# A nanobody against a YlxR domain-containing protein

The target is a YlxR domain-containing protein from Thermodesulfobacteriota.

Target sequence: MSKQIHRPQRSCVACRRSADQDELIRYVVAPDGRLVVDYQHKLPGRGAYTCFNRECITRAVQRRAFVRSMKNAQIDVDIESLIGELRQQVEIRILNLIGMARKAGLVASGSQMVLATLKKPAEIAMVLLSSDVTQNVGSKVRQQTARACIPLIECFDKATLGRALGLSERSVMAVTKSPLAQTLNHELQRYRDVMGEF

Starting nanobody, numbered sequentially along its chain: QVQLQESGGGLVQAGGSLRLSCAASGNIARANSMGWYRQAPGKEREFVAGIANDGFTNYADSVKGRFTISRDNAKNTVYLQMNSLKPEDTAVYYCAVRYTISLYGRSSYDYWGQGTQVTVSS

Predicted structure:
């Protein structure tokens, strides 16, 4: 018999799968009548939910499942704008996690520091590399991560990574293994599951 | 450098099954994703199946329900179970591993095996 806090269960409006609500994407109707994504579950009002995948999101829109679930015939939403909104909110979450990792002392940033850290590869969870890294730095990092079998994720640009870390521009950072790194990896893979190509 | 070696290919009748294995020299548990591709003569290499480091799998439409990708990190091996084989599945099958991904675009695979022939007779 469980003595823990009861977790609310919700059903995906597209496929009817039941799950804890924090495993699903939440949507609410804004005061102006628009359906909006509430990825972090912070907005007030009646929520509708889908699985975190493109198929369920697409089906929910095509079959007008949000209209039925929220009893609002005025809902009219474009699949691509909904996906774009989700993408943006997941990116914000990822950038916040990068900042939290820096504050927790889990980040080495800058090319020389990261290359030095790669000499102890067992403690590294991942390396992030900006899309606008120089060819020289990028080649060295790719070579060293490949030799050490360390996951490398090309994401954001130097300015964006620097801002997330509370620093000037950064083209490369390494994240130490930790529960926070696991959460960050989960969000990065979720981003790819919905927005990226295999 | 990671080296990949496929095995388990061969000749099989339509409706039959094969299990392909891909042994890796590097630690695949840390890869961002692994996959199987195939190339028939005169055609471009095409995606068959992939598995991400969080366990998510994806399949080409032509093989959904018939093929299953899996991995055994302890043995450093990736598998492709192929059931209900059709003559159209005849191809050289390659495994691939990538440690580098991009969030915004296509990602290339870092390492490829040399391939194993699968021939499905009608």
């Amino acid at each position: 018999m469980s003595k823990q806090i009861h977790r609310p269960q919700r059903s995906c409006v597209a496929c009817r799968r039941s799950a804890d609500q924090d495993e699903l994407i939440r949507y609410v109707v804004a005061p102006d009548g628009r359906l909006v994504v509430d990825y972090q579950h912070k907005l007030p009002g009646r929520g509708a939910y889908t699985c975190f995948n493109r198929e369920c999101i697409t089906r929910a829109v095509q079959r007008r499942a949000f209209v039925r679930s929220m009893k609002n015939a005025q809902i009219d939403v474009d699949i691509e704008s909904l996906i774009g909104e989700l993408r943006q909110q997941v990116e914000i979450r990822i950038l916040n996690l990068i900042g939290m990792a820096r504050k927790a002392g889990l980040v080495a940033s800058g090319s020389q520091m990261v290359l030095a850290t790669l000499k102890k590869p067992a403690e590294i969870a991942m390396v992030l590399l900006s899309s606008d890294v120089t060819q020289n730095v990028g080649s060295k990092v790719r070579q060293q991560t490949a030799r050490a079998c360390i996951p490398l994720i090309e994401c954001f640009d130097k300015a964006t990574l620097g801002r997330a870390l509370g620093l000037s521009e950064r083209s490369v950072m390494a994240v130490t293994k930790s529960p926070l790194a696991q959460t960050l990896n989960h969000e990065l893979q979720r981003y790819r599951d919905v927005m990226g190509e295999f | 450098q990671v080296q990949l070696q496929e095995s388990g290919g061969g000749l099989v009748q339509a409706g039959g099954s094969l299990r392909l294995s891909c042994a890796a020299s590097g630690n695949i548990a840390r890869a961002n994703s692994m996959g199987w591709y195939r190339q028939a003569p005169g055609k471009e290499r095409e995606f068959v199946a992939g598995i991400a480091n969080d366990g998510f799998t994806n399949y080409a439409d032509s093989v959904k329900g018939r093929f299953t990708i899996s991995r055994d990190n302890a043995k450093n091996t990736v598998y492709l179970q192929m059931n209900s084989l059709k003559p159209e599945d005849t191809a050289v099958y390659y495994c691939a591993v990538r440690y580098t991904i991009s969030l915004y675009g296509r990602s290339s695979y870092d390492y490829w095996g040399q391939g194993t022939q699968v021939t499905v007779s009608s």

Every structure here is computed, and each change in binding is a model's judgment of the predicted interface rather than a measurement.

## The target's strand and the binder's CDR1

The first trial puts glutamate in place of the binder's Ile101, a CDR3 residue that makes backbone hydrogen bonds with target Leu152 and Glu154 and packs against Ile153 and Arg192. The score is essentially unchanged, and the starting design remains the incumbent. The nanobody now docks differently, with Glu101 making no lasting contact, so the tie does not show that the original site accepts a charge.

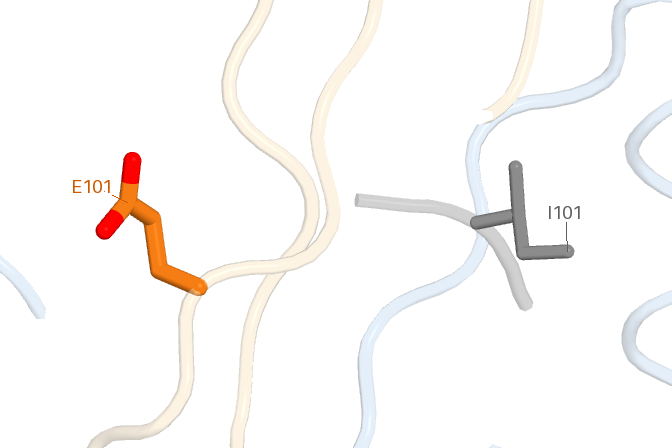
Glutamate in place of Ile101, with the old binder overlaid on the new pose; old side chains are gray, new ones orange and target residues blue, though none is close enough to appear here. Dashes in these pictures mark polar contacts in a single prediction; some don't hold up in repeat predictions, and the text doesn't count them.

Next comes proline in place of Ser33, a CDR1 residue that grazes target Arg192. The result is a large predicted loss, and the model finds no convincing pose. So faint a contact cannot explain this; proline's ring and missing backbone NH may instead distort the binder.

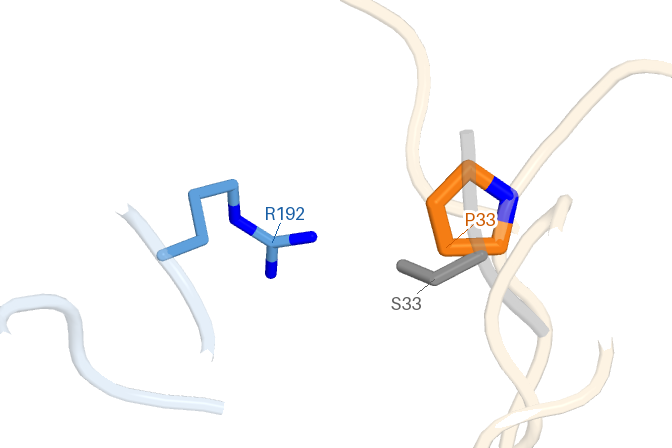
Proline in place of Ser33, overlaid on the earlier pose near target Arg192.

Trial 3 combines serine in place of Gly26, histidine in place of Asn32 and tyrosine in place of Phe56. Gly26 brushes target Cys149, Asn32 hydrogen-bonds to the Leu152 backbone, and Phe56 rests on Asp193 and Phe198. The calculation has no real preference, and the incumbent stays. Again the pose shifts: His32 hydrogen-bonds to target Thr145 and the Ala146 backbone, Tyr56 meets Arg147, and Ser26 has no steady partner.

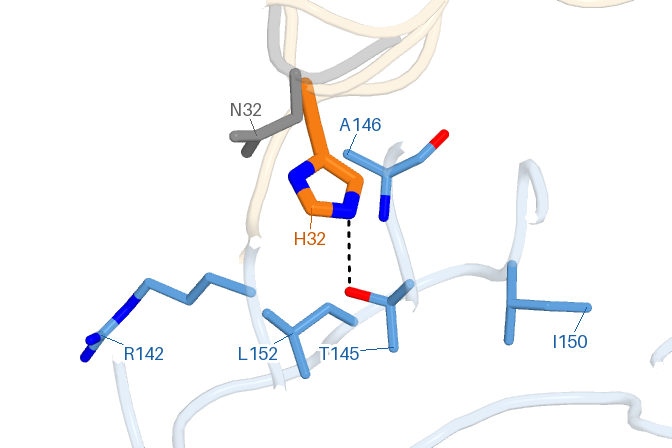
Histidine in place of Asn32 among target Arg142, Thr145, Ala146 and Leu152, with the old binder overlaid on the new pose.

## CDR2 and the target's C-terminal helix

Trial 4 reworks CDR2 with glycine in place of Asp54, valine in place of Phe56 and tyrosine in place of Asn58. Asp54 touches target Gln189 and sits near the like-charged Asp193, while Phe56 and Asn58 both reach Phe198. The variant is superior by the score and becomes the incumbent.

Gly54 and Val56 make no steady contact, but Tyr58 hydrogen-bonds to target Gln189 and Asp193 while packing on Phe198, which the binder's Ser33 now reaches too. Hydrogen bonds from binder Asn53 to Gln189 and binder Tyr104 to Glu91 drop out. Relief of charge repulsion and tyrosine's combination of ring and hydroxyl are both plausible causes, and the trial cannot separate them.

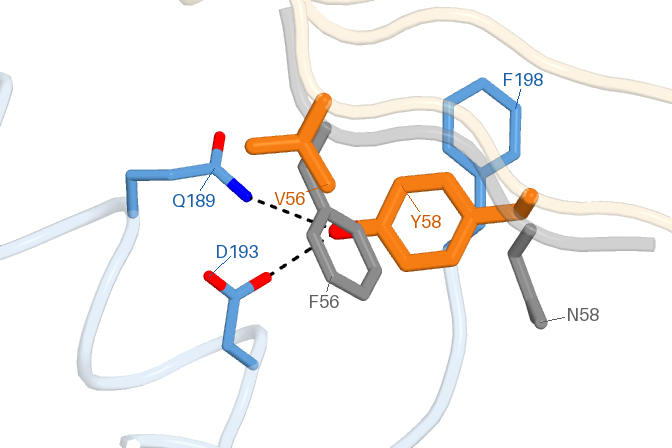
Tyrosine in place of Asn58 and valine in place of Phe56, with target Gln189, Asp193 and Phe198.

## CDR3 along the strand

Trial 5 tries lysine in place of Ser102, which only skims target Glu154. This is a predicted gain, and it is carried forward. Lys102 packs against Glu154, and a positive charge probably suits that acidic neighbor, although no salt bridge is modelled. Elsewhere the binder's Arg30 picks up target Cys149, and its Leu103 leaves Arg192.

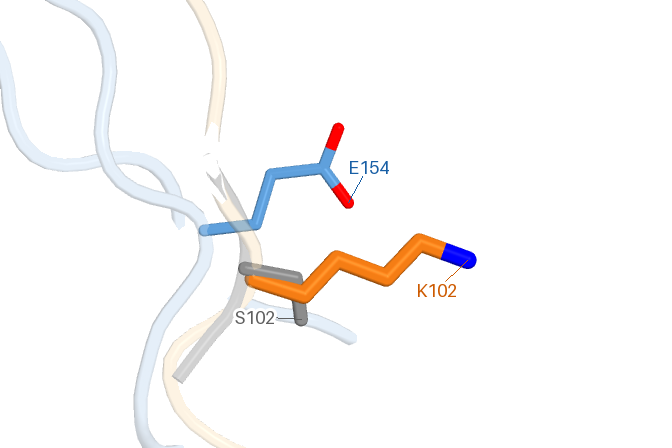
Lysine in place of Ser102, beside target Glu154.

Trial 6 pairs tyrosine in place of Ile101 with glutamate in place of Leu103. Both original residues bond to the target strand through their backbones; Ile101 also packs on Ile153 and Arg192, and Leu103 on Cys155, Phe156, Leu188 and Tyr191. The calculation strongly disfavors the pair and yields no reliable pose. Burying a carboxylate in leucine's hydrophobic patch would be costly, though tyrosine's bulk may contribute.

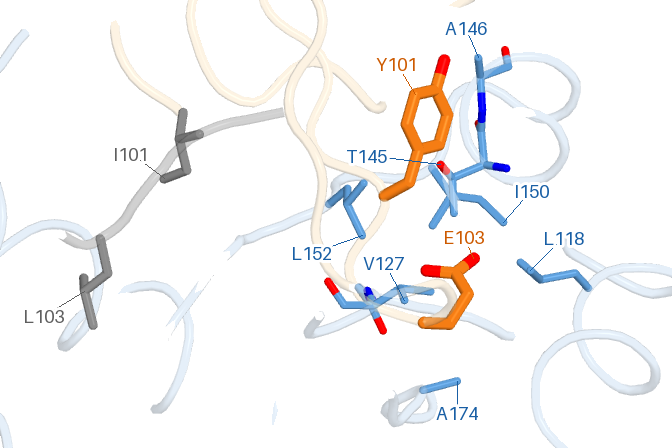
Glutamate in place of Leu103 and tyrosine in place of Ile101, overlaid on the earlier pose with target residues including Val127, Ile150 and Leu152.

## The rim, from Cys149 to Phe198

Trial 7 places leucine in place of Gly26, at the fringe of target Cys149. No appreciable change is predicted, so the incumbent stands. Leucine makes just as faint a contact, suggesting that it adds little buried surface.

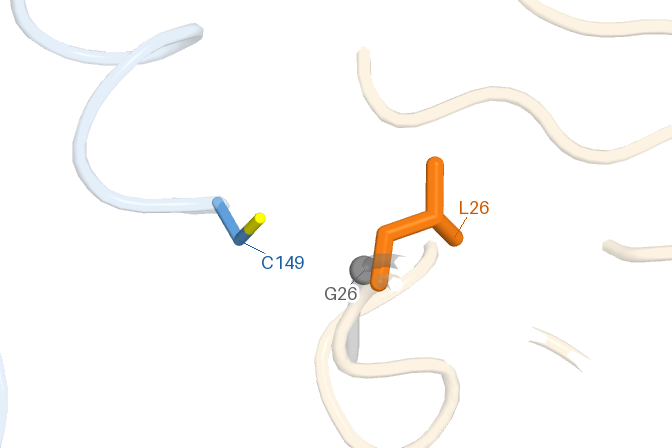
Leucine in place of Gly26, near target Cys149.

In trial 8 the binder takes valine in place of Ser33, valine in place of Ala52 and alanine in place of Arg106. Ser33 packs on target Phe198, Ala52 grazes Gln189 and Phe198, and Arg106 grazes Glu197. The variant is far inferior by the score. Val52 packs on target Arg192, while Val33 and Ala106 make only glancing contact. Binder Tyr58 loses its bond to Gln189, and Leu103 its packing on Leu188. The branched valines may wedge the surfaces apart, though losing arginine near an acidic residue could also matter.

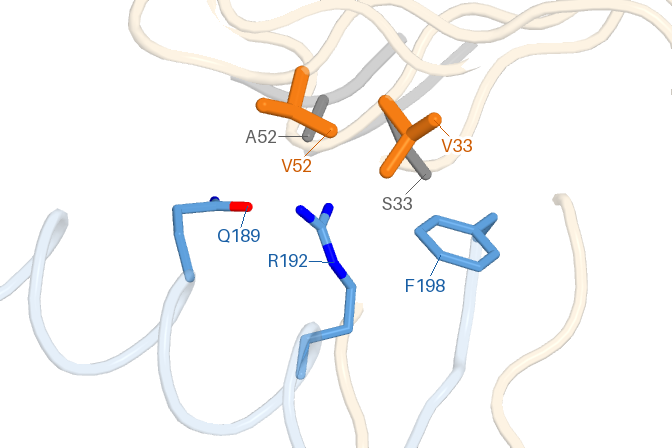
Valine in place of both Ala52 and Ser33, with target Gln189, Arg192 and Phe198.

Trial 9 brings valine in place of Arg30, threonine in place of Gly50 and valine in place of Leu103. Arg30 hydrogen-bonds to the target backbone at Pro121, Ile124 and Cys149, Gly50 lies lightly against Phe198, and Leu103 occupies its hydrophobic patch. A large predicted loss follows.

Val30 touches target Pro151 but cannot supply arginine's bonds, and Thr50 finds no steady partner. Val103 keeps the backbone bond yet no longer reaches target Phe156 or Leu188. Binder Ser33 and Phe47 also leave Phe198, and Tyr58 loses its Gln189 bond. New hydrogen bonds from binder Asn32 and Tyr111 apparently cannot offset such widespread loosening.

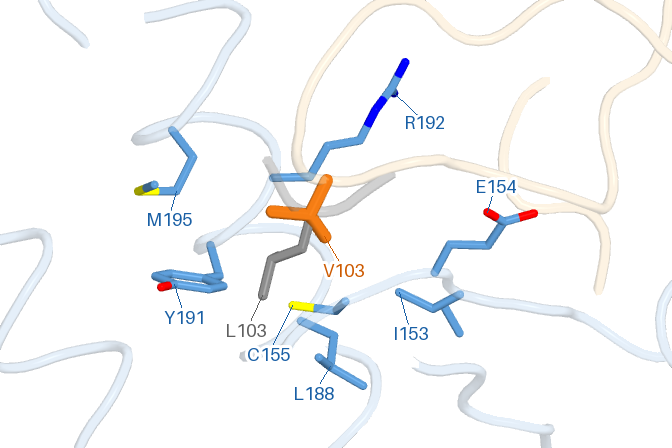
Valine in place of Leu103, with target residues including Cys155, Leu188, Tyr191 and Arg192.

Trial 10 returns to the binder's light contact with target Cys149, using tyrosine in place of Gly26. The calculation disfavors it. Tyr26 does pack on Cys149, but the binder's Arg30 ceases to. Since leucine is tolerated here, the larger, rigid ring may be crowding its neighbors.

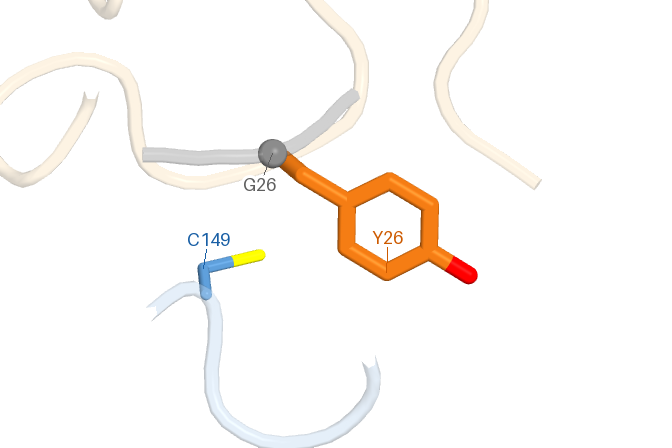
Tyrosine in place of Gly26, beside target Cys149.

Trial 11 uses valine in place of Met34, which brushes target Phe198, and phenylalanine in place of Tyr99, which packs on Cys149 and bonds to the Leu152 backbone. The pair is favored by the calculation and becomes the incumbent. Phe99 keeps tyrosine's contacts, and Val34 has no steady one. Binder Asn53 gains packing on target Asn185, and Arg98 a bond to the Phe198 backbone, while Arg30 lets go of Cys149. A subtle reseating may be responsible, but neither substitution can be credited alone.

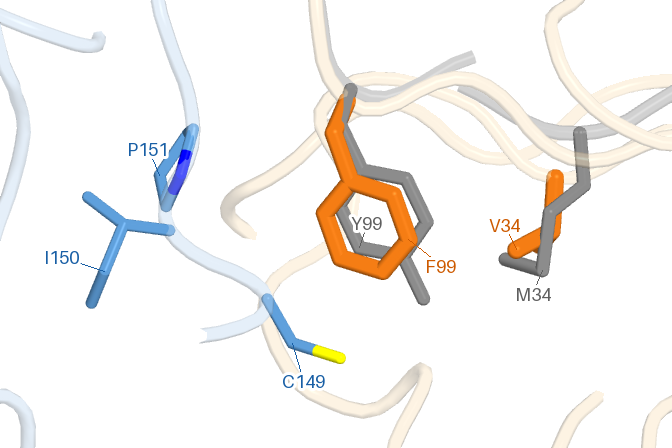
Phenylalanine in place of Tyr99 and valine in place of Met34, with target Cys149, Ile150 and Pro151.

## The strand and its neighboring hydrophobic patch

Trial 12 introduces tyrosine in place of Arg30, isoleucine in place of Thr100 and threonine in place of Leu103. Arg30 now bonds to the target's Ile124 backbone and lies against Lys177, Thr100 packs on Leu152 and Glu154, and Leu103 fills the patch. The predicted loss is large, with no trustworthy pose to inspect. A short, polar threonine probably fills the patch poorly, but the other substitutions remain suspects.

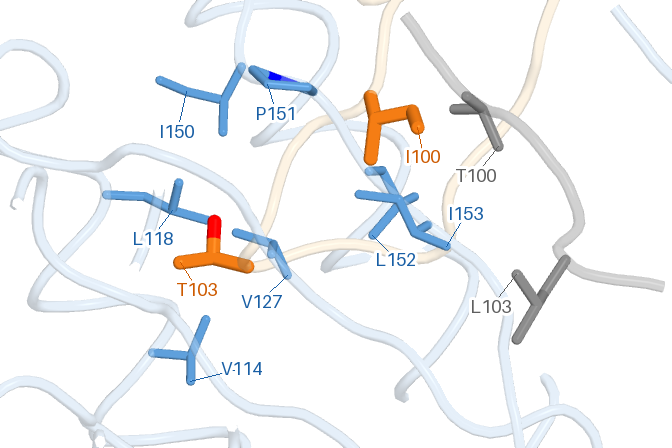
Threonine in place of Leu103 and isoleucine in place of Thr100, overlaid on the earlier pose with target residues including Ile150, Leu152 and Ile153.

Trial 13 has glycine in place of both Phe99 and Tyr104. Phe99 lies on target Cys149, while Tyr104 packs on Cys155, Phe156 and Tyr191 and has regained its bond to Glu91. By the score this is greatly inferior. The pose changes, leaving Gly99 without steady contact and Gly104 with just a backbone bond to target Tyr191. Removing both rings likely costs packing and makes CDR3 too flexible.

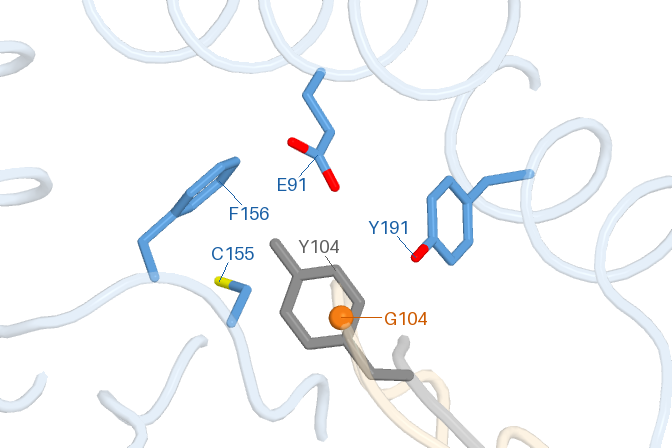
Glycine in place of Tyr104, with target Glu91, Cys155, Phe156 and Tyr191.

Trial 14 tests aspartate in place of Asn32, which packs on target Pro151 and hydrogen-bonds to the Leu152 backbone. It is heavily disfavored by the calculation. Asp32 forms a salt bridge with target Arg192 but abandons the strand, while binder Ala52 and Asn53 lose Gln189 and Asn185, respectively. The two side chains are nearly the same shape, so the likely cause is exchanging an amide donor for a charge that is drawn elsewhere.

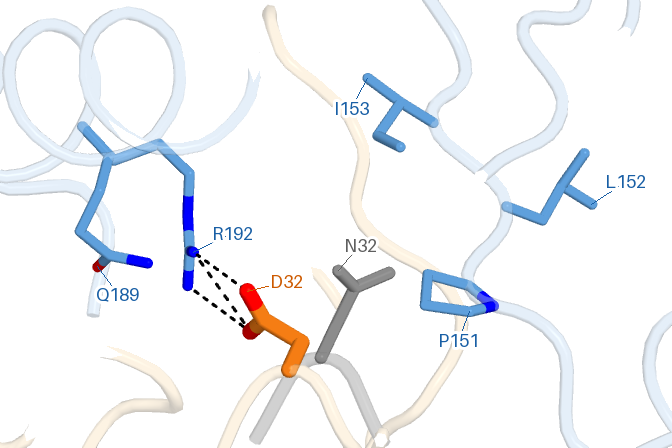
Aspartate in place of Asn32, with target Pro151, Leu152, Ile153, Gln189 and Arg192.

Trial 15 combines lysine in place of Asn27, threonine in place of Leu103 and tryptophan in place of Tyr104. Asn27 only skirts target Cys149, whereas the other two cover Cys155, Phe156 and Tyr191. The outcome is a steep predicted loss without a dependable pose. Threonine may again underfill the patch, and tryptophan lacks the hydroxyl that presumably engages target Glu91.

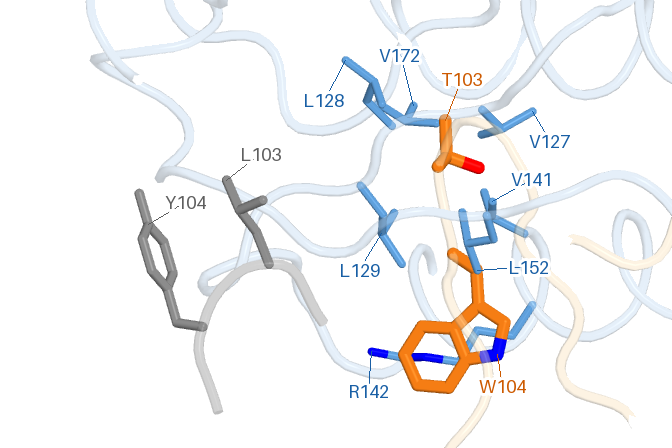
Threonine in place of Leu103 and tryptophan in place of Tyr104, overlaid on the earlier pose with target residues including Val127, Val141 and Leu152.

Trial 16 installs tyrosine in place of Arg30, tryptophan in place of Phe99 and phenylalanine in place of Leu103, at the contacts with target Ile124, Cys149 and the hydrophobic patch, respectively. The design is far inferior by the score. Tyr30 packs on target Pro151 and Lys177, Trp99 adds Ile150 and Pro151, and Phe103 adds Ile94 and Ile153. However, the Ile124 bond disappears, binder Lys102 loses its backbone bond to Arg192, and Tyr104 loses Glu91 and Tyr191. The extra bulk seems to displace well-seated neighbors.

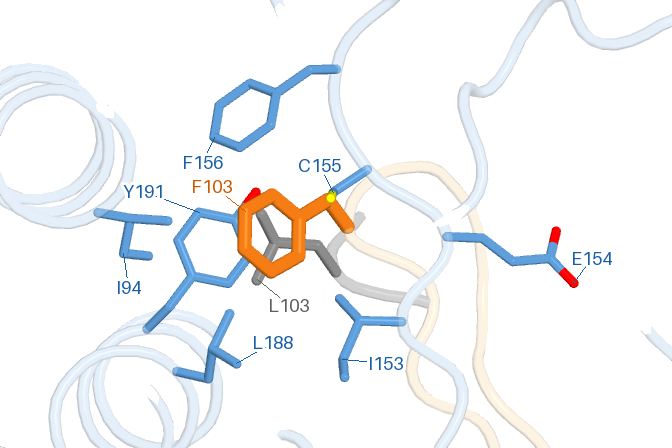
Phenylalanine in place of Leu103, with target residues including Ile94, Phe156, Leu188 and Tyr191.

Trial 17 restores tyrosine in place of Phe99 and adds histidine in place of Ile101, both residues that pair with the backbone of target Leu152. The calculation strongly disfavors the combination and settles on no clear pose. Earlier incumbents dock with Tyr99, so suspicion falls mainly on histidine, whose polar ring may fit poorly against target Ile153 and Arg192.

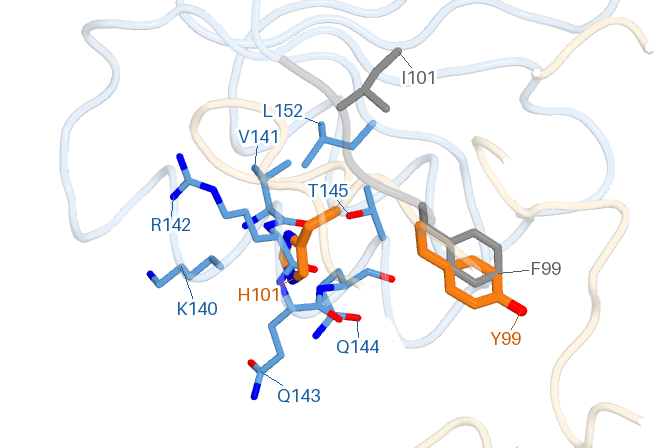
Histidine in place of Ile101 and tyrosine in place of Phe99, overlaid on the earlier pose with target residues including Val141, Arg142, Thr145 and Leu152.

Trial 18 puts tyrosine in place of Asn32, at the target's Leu152 backbone, and arginine in place of Tyr58, which bonds to Gln189 and Asp193. This brings a large predicted loss. Tyr32 packs on target Pro151 and Ile153 and bonds to Asn185, while Arg58 keeps Phe198 and bonds to the Gly196 backbone. The original hydrogen bonds at both positions vanish, and binder Asn53 loses Asn185, so the replacements probably hold the nanobody less well.

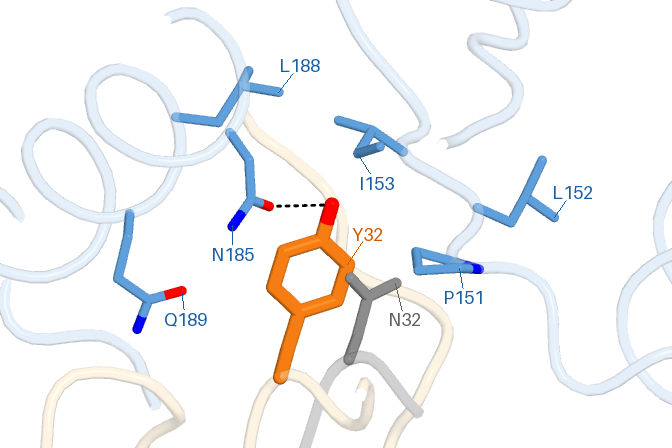
Tyrosine in place of Asn32, with target residues including Pro151, Leu152, Ile153 and Asn185.

## What the target wants

The best design is the incumbent from trial 11, carrying Val34, Gly54, Val56, Tyr58, Phe99 and Lys102. It is far superior to the start by the score, and its interface is predicted with confidence.

Final sequence: QVQLQESGGGLVQAGGSLRLSCAASGNIARANSVGWYRQAPGKEREFVAGIANGGVTYYADSVKGRFTISRDNAKNTVYLQMNSLKPEDTAVYYCAVRFTIKLYGRSSYDYWGQGTQVTVSS

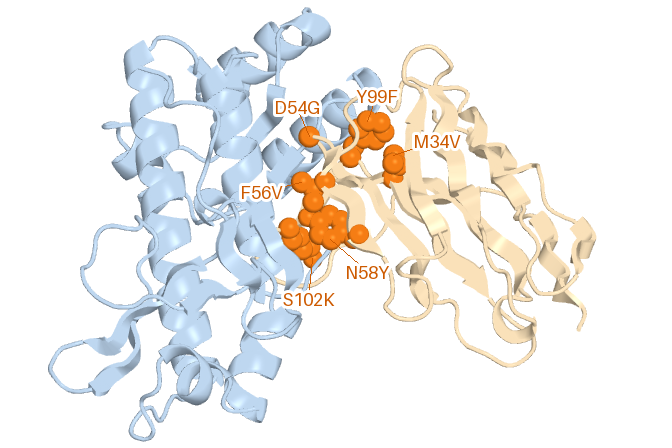
The final complex, with the target pale blue, the binder pale orange and side chains that differ from the start as orange spheres.

The predictions favor a CDR3 whose backbone pairs with target Leu152 and Glu154 through binder positions 99, 101 and 103. The preferred side chains are phenylalanine at 99, isoleucine at 101, lysine at 102 beside Glu154, leucine at 103 in the hydrophobic patch, and tyrosine at 104 reaching Glu91. Apart from lysine, these preferences rest largely on combined substitutions.

On the flanks, the calculation favors hydrogen-bond donors at binder positions 30 and 32, arginine and asparagine, facing the target backbone. It also favors a CDR2 with no acid at 54 and a tyrosine at 58 spanning target Gln189, Asp193 and Phe198.

The predictions argue against proline at binder position 33, aspartate at 32 and tyrosine at 26. Less certainly, they discourage extra bulk at 52, rings at 101, and smaller, larger or charged residues at 103. Against this target, a new contact tends to bring a predicted loss when it comes at the expense of the strand pairing or its supporting hydrogen bonds.